Q: How can a small helical binder cover a surface where greasy side chains lie among charged ones, burying the former without stranding the latter? The target is the DNA polymerase III psi subunit from Sphingobacteriaceae.

Target sequence: MHIENPLAFSFIMQEDIFLLNNDKAVYNHPPIIKEETVEPPVTETPPLSFNYLGKHKKNFLIITHYQNTDFIAPNHLTALENTIKRLDFSLDDVAILNCAKHPEATLEQLTTFFSPQKLLVLGQYALPVELKSITINKLHQLNSCRTLFTFSFDEMMDNNEYKKAFWEQMKQL

Starting binder, 67 residues: SMSLEELIRRLLRRLYRRFPPDDPEREWAMNWFLRQAFNIASRPDASEEELKRLLRASFERLMSVYQ

The two are predicted to dock like this:
């Protein structure tokens, strides 16, 4: 969407409000599970926790953005596993977190929970807003965490130049 | 209290005022907030009050990076 087009902006605001009200088809969301009258337990808000794929054994956090899957699309997972394998990492060594399922998560909360030594951000939609100013495809040291913001797998599909830029930085992460 | 829809509308108006049409950050900031609102509204397990809290927190996070 082009931000300098006020007409398109007004249209999007109306559509987003409509989407938020009731249109499940637009969300591409699973049907709402029938709620029983069973009283859910009243619990105190626990410390913030995250759902992620992998076991994070080597403090390597990977942030994705997928609206329609829990962590990462299956064919993209295969590509990611092959990539990190070349760096001597397995899926058990990493945590793959889909930020679309954790809209409340701040960068501070993520770094506190995961204590990452490596952070990989796959695409602009996965980029924590606090890192808005970091440069794509350039390694940054954020305190004790080596950080790379790079393309998503959607962006790299059928784009060999993007794949080359991705790998050039990944091998140094 | 305010509905989720009315809160979203109010916060979008505040973003529109903060980022005038010629601001190069306008498109990025508006798109980021709209994605957050969509992701928040897609949560099946949260009350409307929790969704409003998440939305306000997202807005404040966005504002904090633009000082």
């Amino acid at each position: 969407m082009h931000i300098e087009n006020p007409l398109a902006f007004s249209f999007i605001m109306q559509e987003d409000i409509f989407l938020l009200n009731n249109d499940k088809a637009v969300y591409n969301h699973p049907p709402i599970i029938k709620e029983e009258t069973v009283e859910p337990p009243v619990t105190e808000t626990p410390p913030l926790s995250f759902n992620y794929l992998g076991k994070h054994k080597k403090n390597f956090l990977i942030i994705t953005h997928y609206q329609n899957t829990d962590f990462i699309a299956p064919n993209h997972l295969t590509a990611l596993e092959n990539t990190i394998k070349r760096l001597d990492f397995s899926l058990d060594d990493v945590a793959i977190l889909n930020c679309a399922k954790h809209p409340e998560a701040t960068l501070e909360q993520l770094t506190t929970f995961f204590s990452p030594q490596k952070l990989l951000v796959l695409g602009q939609y996965a980029l924590p807003v606090e890192l808005k100013s970091i440069t794509i495809n350039k390694l940054h040291q954020l305190n004790s965490c080596r950080t790379l913001f790079t393309f998503s797998f959607d962006e790299m599909m059928d784009n060999n130049e993007y794949k080359k830029a991705f790998w050039e930085q990944m091998k140094q992460l | 209290s305010m509905s989720l829809e009315e809160l979203i509308r109010r916060l979008l108006r505040r973003l529109y005022r903060r980022f005038p049409p010629d601001d190069p950050e306008r498109e990025w900031a508006m798109n980021w907030f709209l994605r957050q609102a969509f992701n928040i509204a897609s949560r099946p397990d949260a009350s409307e009050e929790e969704l409003k809290r998440l939305l306000r927190a997202s807005f404040e996070r966005l504002m904090s990076v633009y000082q």

A: It needs nonpolar surface in some places and polar partners in others. Every structure and binding outcome here is a computational prediction, not a measurement. Each mutant is compared with the working design, the best binder so far.

Q: What happens with alanine 37 to leucine, in the binder's second helix?

A: Predicted binding is about unchanged. Ala37 has no steady contact, whereas leucine reaches the target's Ile12 in a shifted pose. That added packing brings no clear benefit, so alanine stays.

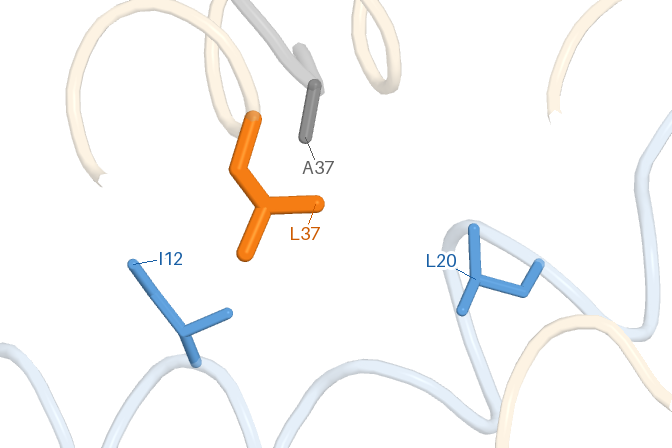
Alanine 37 to leucine near target Ile12 and Leu20, with the old side chain gray, the new one orange and target residues blue. Throughout, dashed lines are the polar contacts of just the one model drawn; some don't hold up in repeat predictions, and the text doesn't count them.

Q: And arginine 43 to lysine, in the loop after that helix?

A: The predicted effect is strongly positive, and this becomes the working design. Arginine rests on target Pro103 and forms a salt bridge with Glu104. Lysine keeps only the proline contact here, but the pose shifts and binder Asn39 also meets Pro103. The slimmer side chain may let the helix settle better.

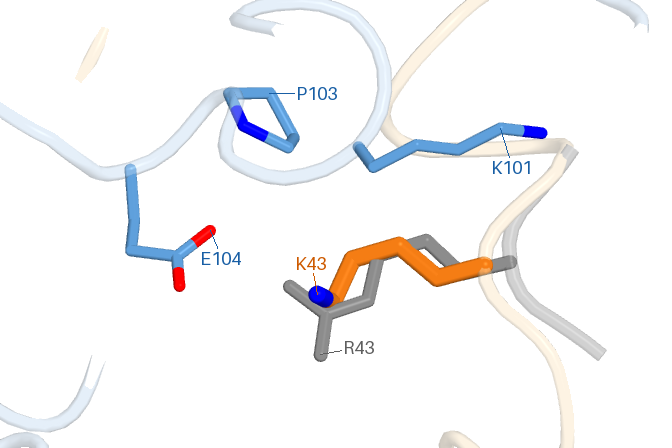
Arginine 43 to lysine near target Lys101, Pro103 and Glu104, with the old binder overlaid on the new pose.

Q: What about glutamine 36 to phenylalanine in the second helix, with aspartate 45 to arginine in the loop?

A: This mutant is predicted to bind much worse. Phenylalanine lies against target Pro103 and Glu104 but cannot make glutamine's hydrogen bond to the Pro103 backbone, and binder Phe38 leaves target Gln67. Neither residue at 45 makes steady contact. The lost bond is a plausible cause, though the mutations are not separated.

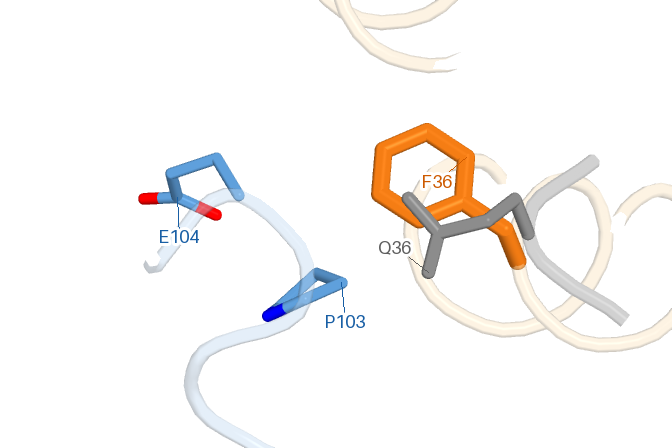
Glutamine 36 to phenylalanine beside target Pro103 and Glu104.

Q: Phenylalanine 38 to isoleucine and alanine 41 to glycine, both in the second helix?

A: The predicted effect is negative. Phe38 packs against target Gln67, which isoleucine only grazes. Position 41 goes from brushing target Ile3 to brushing Glu4. Lost ring packing or glycine's tendency to loosen helices could be responsible.

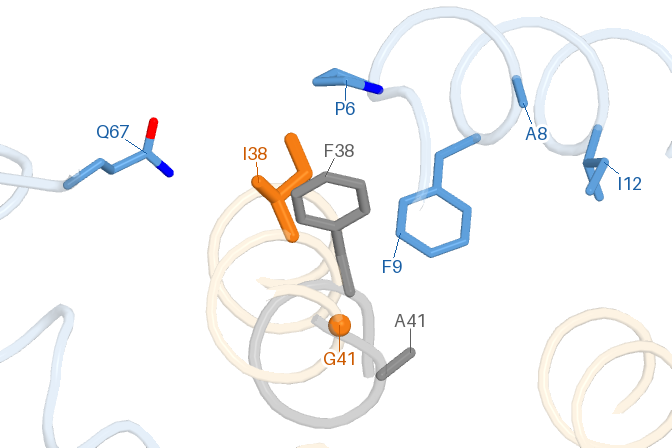
Phenylalanine 38 to isoleucine and alanine 41 to glycine, with target Phe9, Ile12 and Gln67.

Q: Arginine 14 to alanine, in the first helix?

A: The predicted effect is neutral, and arginine stays. It only skims target Glu35, and alanine has no steady contact, so there seems little to lose.

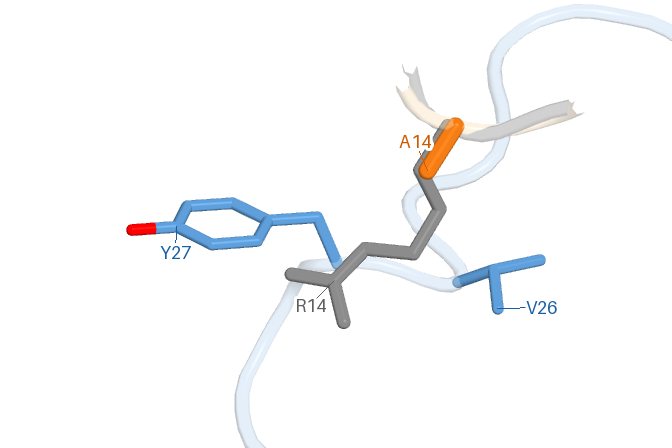
Arginine 14 to alanine near target Val26 and Tyr27, with the old binder overlaid on the new pose.

Q: Does serine 42 to glutamate, at the end of the second helix, matter?

A: Predicted binding hardly changes, so serine remains. Its faint contact with target Ile3 disappears, and the new carboxylate finds no lasting partner.

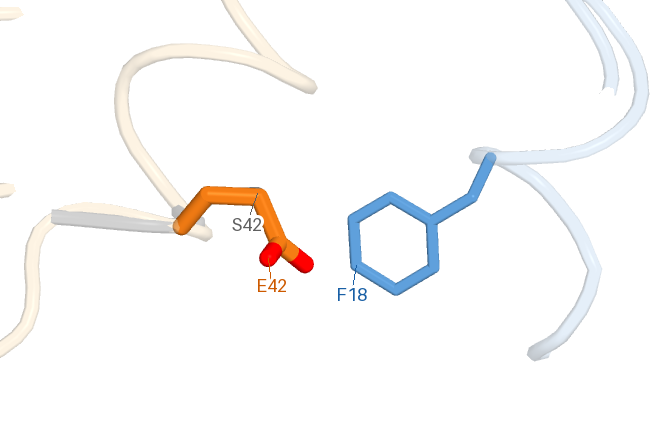
Serine 42 to glutamate near target Phe18, with the old binder overlaid on the new pose.

Q: How does arginine 61 to tyrosine fare, in the third helix?

A: It is predicted to bind far worse. Arg61 hydrogen-bonds to the backbone of target Pro103, lies across Thr106 and Val129, and pairs with Glu130. Tyrosine lacks the charge and flexibility that probably allow this combination. The mutant has no reliable pose, so its contacts are unknown.

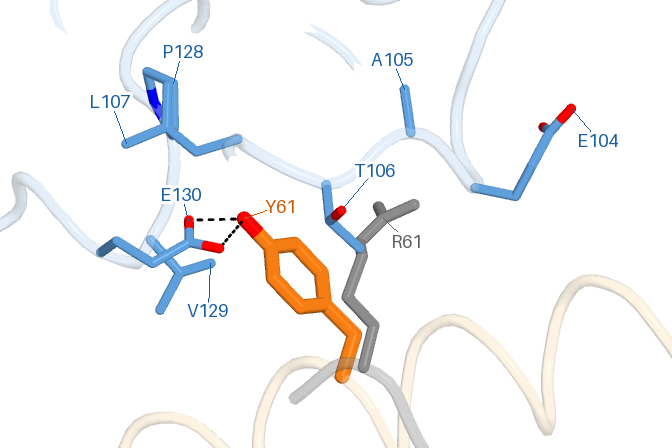
Arginine 61 to tyrosine, with target Thr106, Val129 and Glu130.

Q: What of arginine 35 to alanine in the second helix, plus serine 58 to asparagine in the third?

A: Together their predicted effect is negative. Alanine still touches target Tyr125, as arginine does, and Asn58 bonds to the backbone of target Pro103, which serine merely brushes. However, binder Gln36 and Asn39 lose their hold on that proline. Asparagine may displace them, but either mutation could shift the pose.

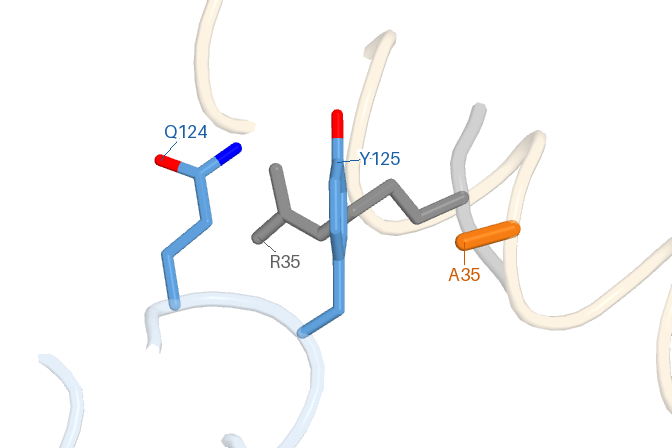
Arginine 35 to alanine beside target Gln124 and Tyr125.

Q: Glutamate 25 to aspartate, early in the second helix?

A: The mutant is predicted to bind worse. Glu25 forms a salt bridge with target Lys132, while aspartate makes no steady contact. The charge is the same, but a side chain one carbon shorter apparently cannot reach.

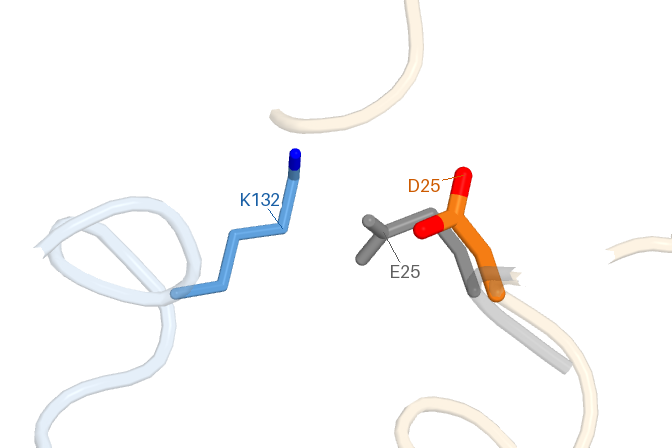
Glutamate 25 to aspartate with target Lys132.

Q: And tyrosine 16 to alanine in the first helix, with leucine 34 to arginine in the second?

A: The predicted effect is positive, and both mutations enter the working design. Alanine gives up tyrosine's packing on target Asp23, Val26 and Tyr27, and its backbone hydrogen bonds there. Where Leu34 touches target Phe11, arginine lies along Ile12, Met13 and Phe18 and pairs with Glu15. In the shifted pose, binder Ile8 and Ala37 reach target Ile12, and binder Met30 reaches Phe18. Arginine's greasy stem and charged tip plausibly suit this mixed patch, but neither mutation can be credited alone.

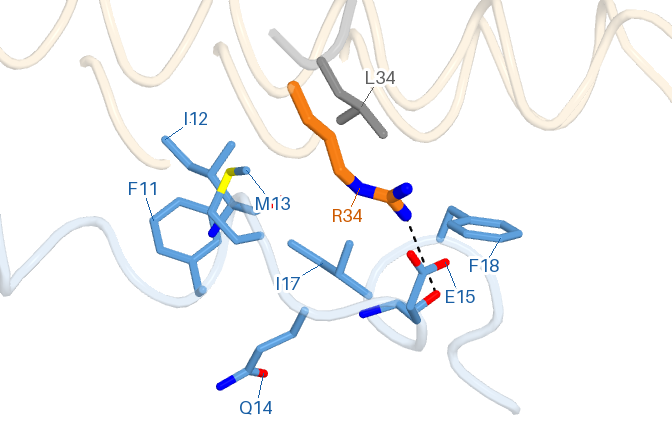
Leucine 34 to arginine, with target Phe11, Ile12, Met13, Glu15 and Phe18.

Q: What does glutamate 5 to methionine do in the first helix?

A: Predicted binding stays about level, and glutamate is kept. Position 5 trades target Phe11 for Phe9 and Ile12. Binder Leu12 and Ala41 gain contacts with target Met13 and Ile3 respectively, while binder Ile8 and Arg9 lose packing. The gains and losses seem to cancel.

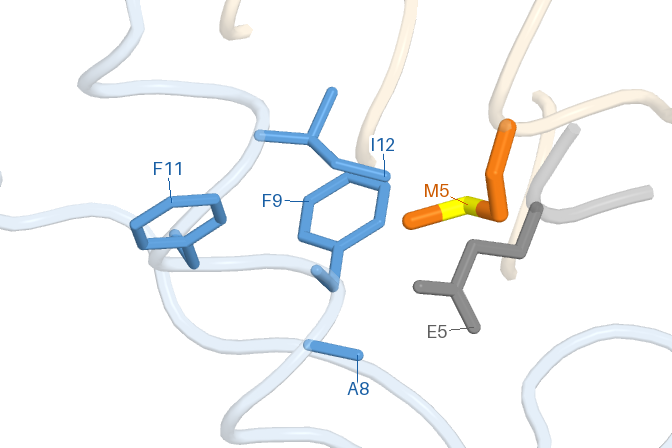
Glutamate 5 to methionine near target Phe9, Phe11 and Ile12.

Q: Suppose arginine 34 to lysine is combined with lysine 43 to arginine?

A: The predicted effect is strongly negative. Lys34 touches target Ile12 and Glu15 but lacks arginine's salt bridge and its reach to Met13 and Phe18. At 43, both the working design's lysine and the new arginine touch target Pro103 and pair with Glu104. Yet binder Gln36 and Asn39 lose packing on Pro103, and Asn39 also leaves target Ala100. Either mutation could contribute.

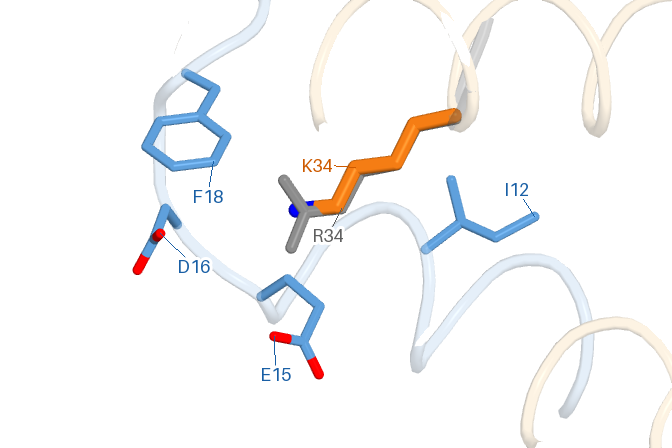
Arginine 34 to lysine near target Ile12, Glu15 and Phe18, with the old binder overlaid on the new pose.

Q: What about arginine 61 to tryptophan?

A: This is predicted to bind much worse, and no trustworthy pose emerges. Like tyrosine, tryptophan is an uncharged aromatic that cannot replace the salt bridge to target Glu130. Ring bulk seems a poor substitute for arginine's flexible reach across Thr106 and Val129 and its bond to the Pro103 backbone.

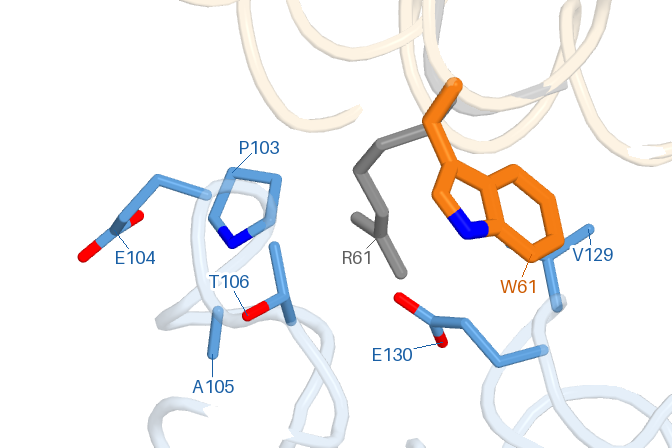
Arginine 61 to tryptophan near target Pro103, Thr106, Val129 and Glu130, with the mutant overlaid on the earlier pose.

Q: Alanine 46 to glycine, in the loop?

A: The predicted effect is neutral, so alanine stays. The pose moves, but neither residue has a steady contact with the target.

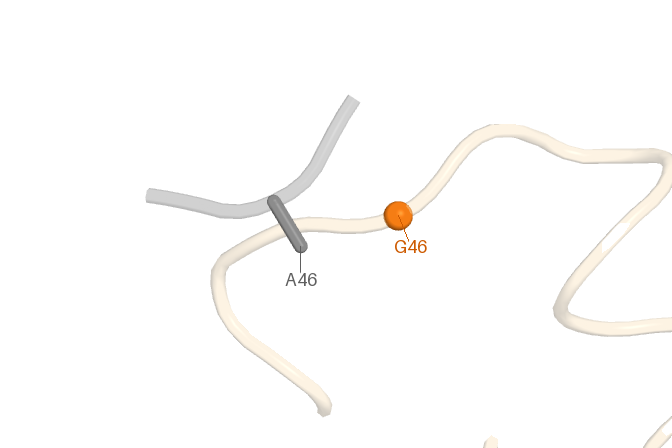
Alanine 46 to glycine, with no target residue close enough to draw.

Q: And glutamate 25 to aspartate together with arginine 35 to glutamine?

A: The pair is predicted to bind far worse. Aspartate again loses the salt bridge to target Lys132. Gln35 keeps target Tyr125 and adds His65, but binder Asn39 slips off target Pro103. The missing bridge probably contributes, while glutamine's share is unclear.

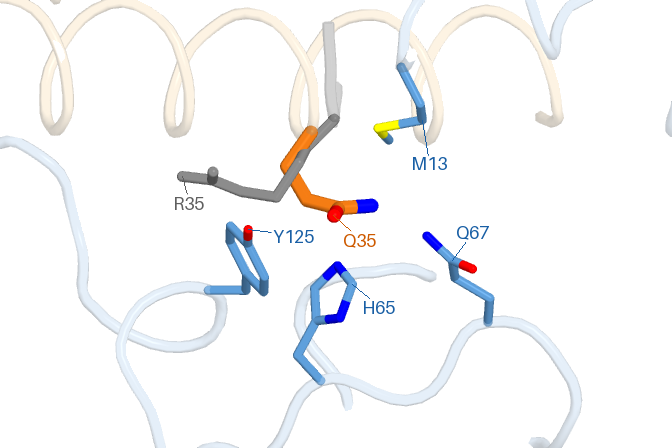
Arginine 35 to glutamine, with target His65, Gln67 and Tyr125.

Q: How does aspartate 45 to tyrosine fare in the loop?

A: Its predicted effect is negative. Asp45 has no steady contact, and Tyr45 gains a backbone hydrogen bond with target His2. Elsewhere, though, binder Met30 and Arg34 both lose target Phe18, which may outweigh the gain.

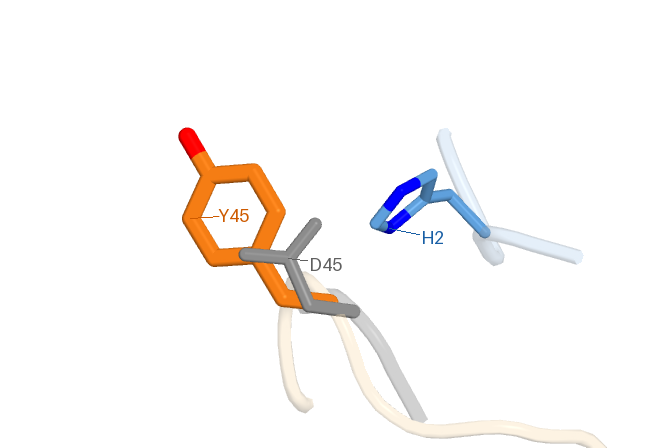
Aspartate 45 to tyrosine beside target His2.

Q: What happens with lysine 43 to arginine on its own?

A: The mutant is predicted to bind much worse. Lysine's packing on target Pro103 and bridge to Glu104 give way to glancing contacts with Lys101 and Pro103. Binder Asn39 lacks its Pro103 contact, as in the other designs with Arg43. This suggests that seating the helix matters more than the salt bridge, which comes and goes with either residue.

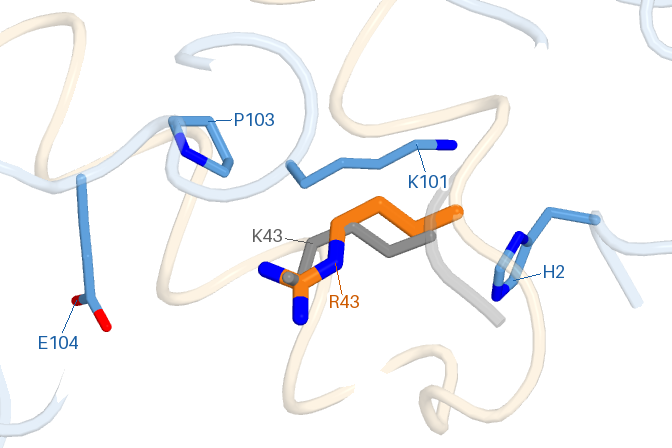
Lysine 43 to arginine near target Lys101, Pro103 and Glu104.

Q: Tryptophan 28 to phenylalanine, in the second helix?

A: This is predicted to bind better and becomes the working design. Both rings sit against target Val129 and Lys132, and binder Val65 now also touches target Glu130. The smaller ring may leave room for the third helix to fit more snugly.

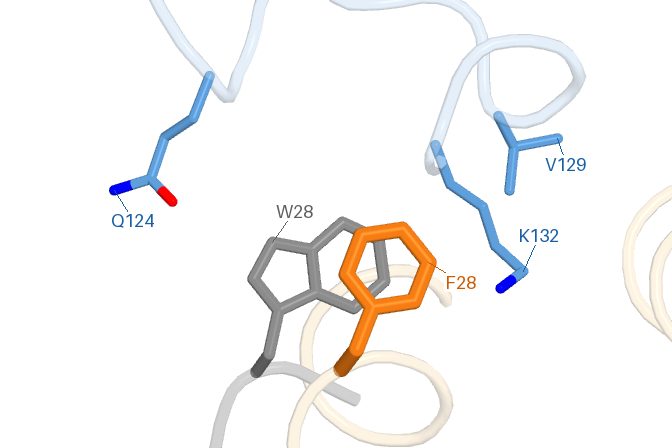
Tryptophan 28 to phenylalanine, with target Gln124, Val129 and Lys132.

Q: What about alanine 16 to proline in the first helix, with asparagine 31 to tyrosine in the second?

A: The predicted effect is strongly negative. Proline loses alanine's slight touch on target Leu19. Tyr31 reaches target Tyr125, where asparagine has no steady contact, but binder Phe28 comes off target Val129. Proline may distort its helix, or the added ring may push the binder aside.

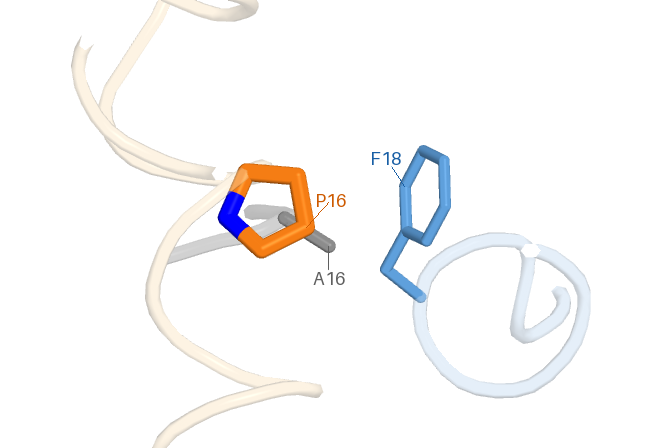
Alanine 16 to proline near target Phe18, with the old binder overlaid on the new pose.

Q: Which design comes out best overall?

A: It carries tyrosine 16 to alanine, tryptophan 28 to phenylalanine, leucine 34 to arginine and arginine 43 to lysine. It is predicted to bind far better than the starting binder, with a confidently modelled interface.

Final sequence: SMSLEELIRRLLRRLARRFPPDDPEREFAMNWFRRQAFNIASKPDASEEELKRLLRASFERLMSVYQ

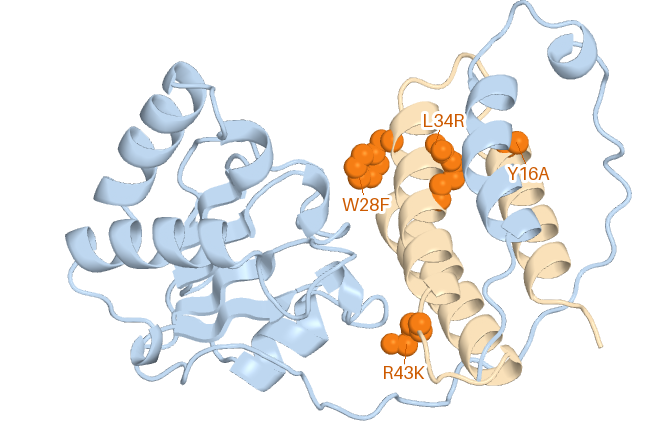
The final complex, with the target pale blue, the binder pale orange and side chains that differ from the start as orange spheres.

Q: So what does this target want from a binder?

A: The predictions favor a close fit around two target loops. At target Pro103, that means lysine rather than arginine at binder position 43, alongside Ile40 and the hydrogen-bonding Gln36. Nearby, binder Asn39 bonds to target His65 and Gln67, while binder Phe38 covers Gln67 and Arg35 rests on target Tyr125.

From target Val129 to Lys132, they favor arginine at binder position 61 to pair with Glu130, a glutamate at 25 long enough to reach Lys132, and phenylalanine over tryptophan at 28. Binder Trp32, Val65 and Tyr66 complete that packing.

Near the target's N-terminus, binder Glu5, Ile8 and Arg9 cover Phe11. Arginine at 34, favored together with alanine at 16, ends up against target Ile12, bonding to its backbone and pairing with target Asp16.

The predictions argue against aromatics at binder position 61, a shorter acid at 25, and new contacts that come at the expense of established ones. Proline at 16 and glycine at 41 are suspect, though neither appears alone, and the substitutions at 14, 37, 42 and 46 make little predicted difference.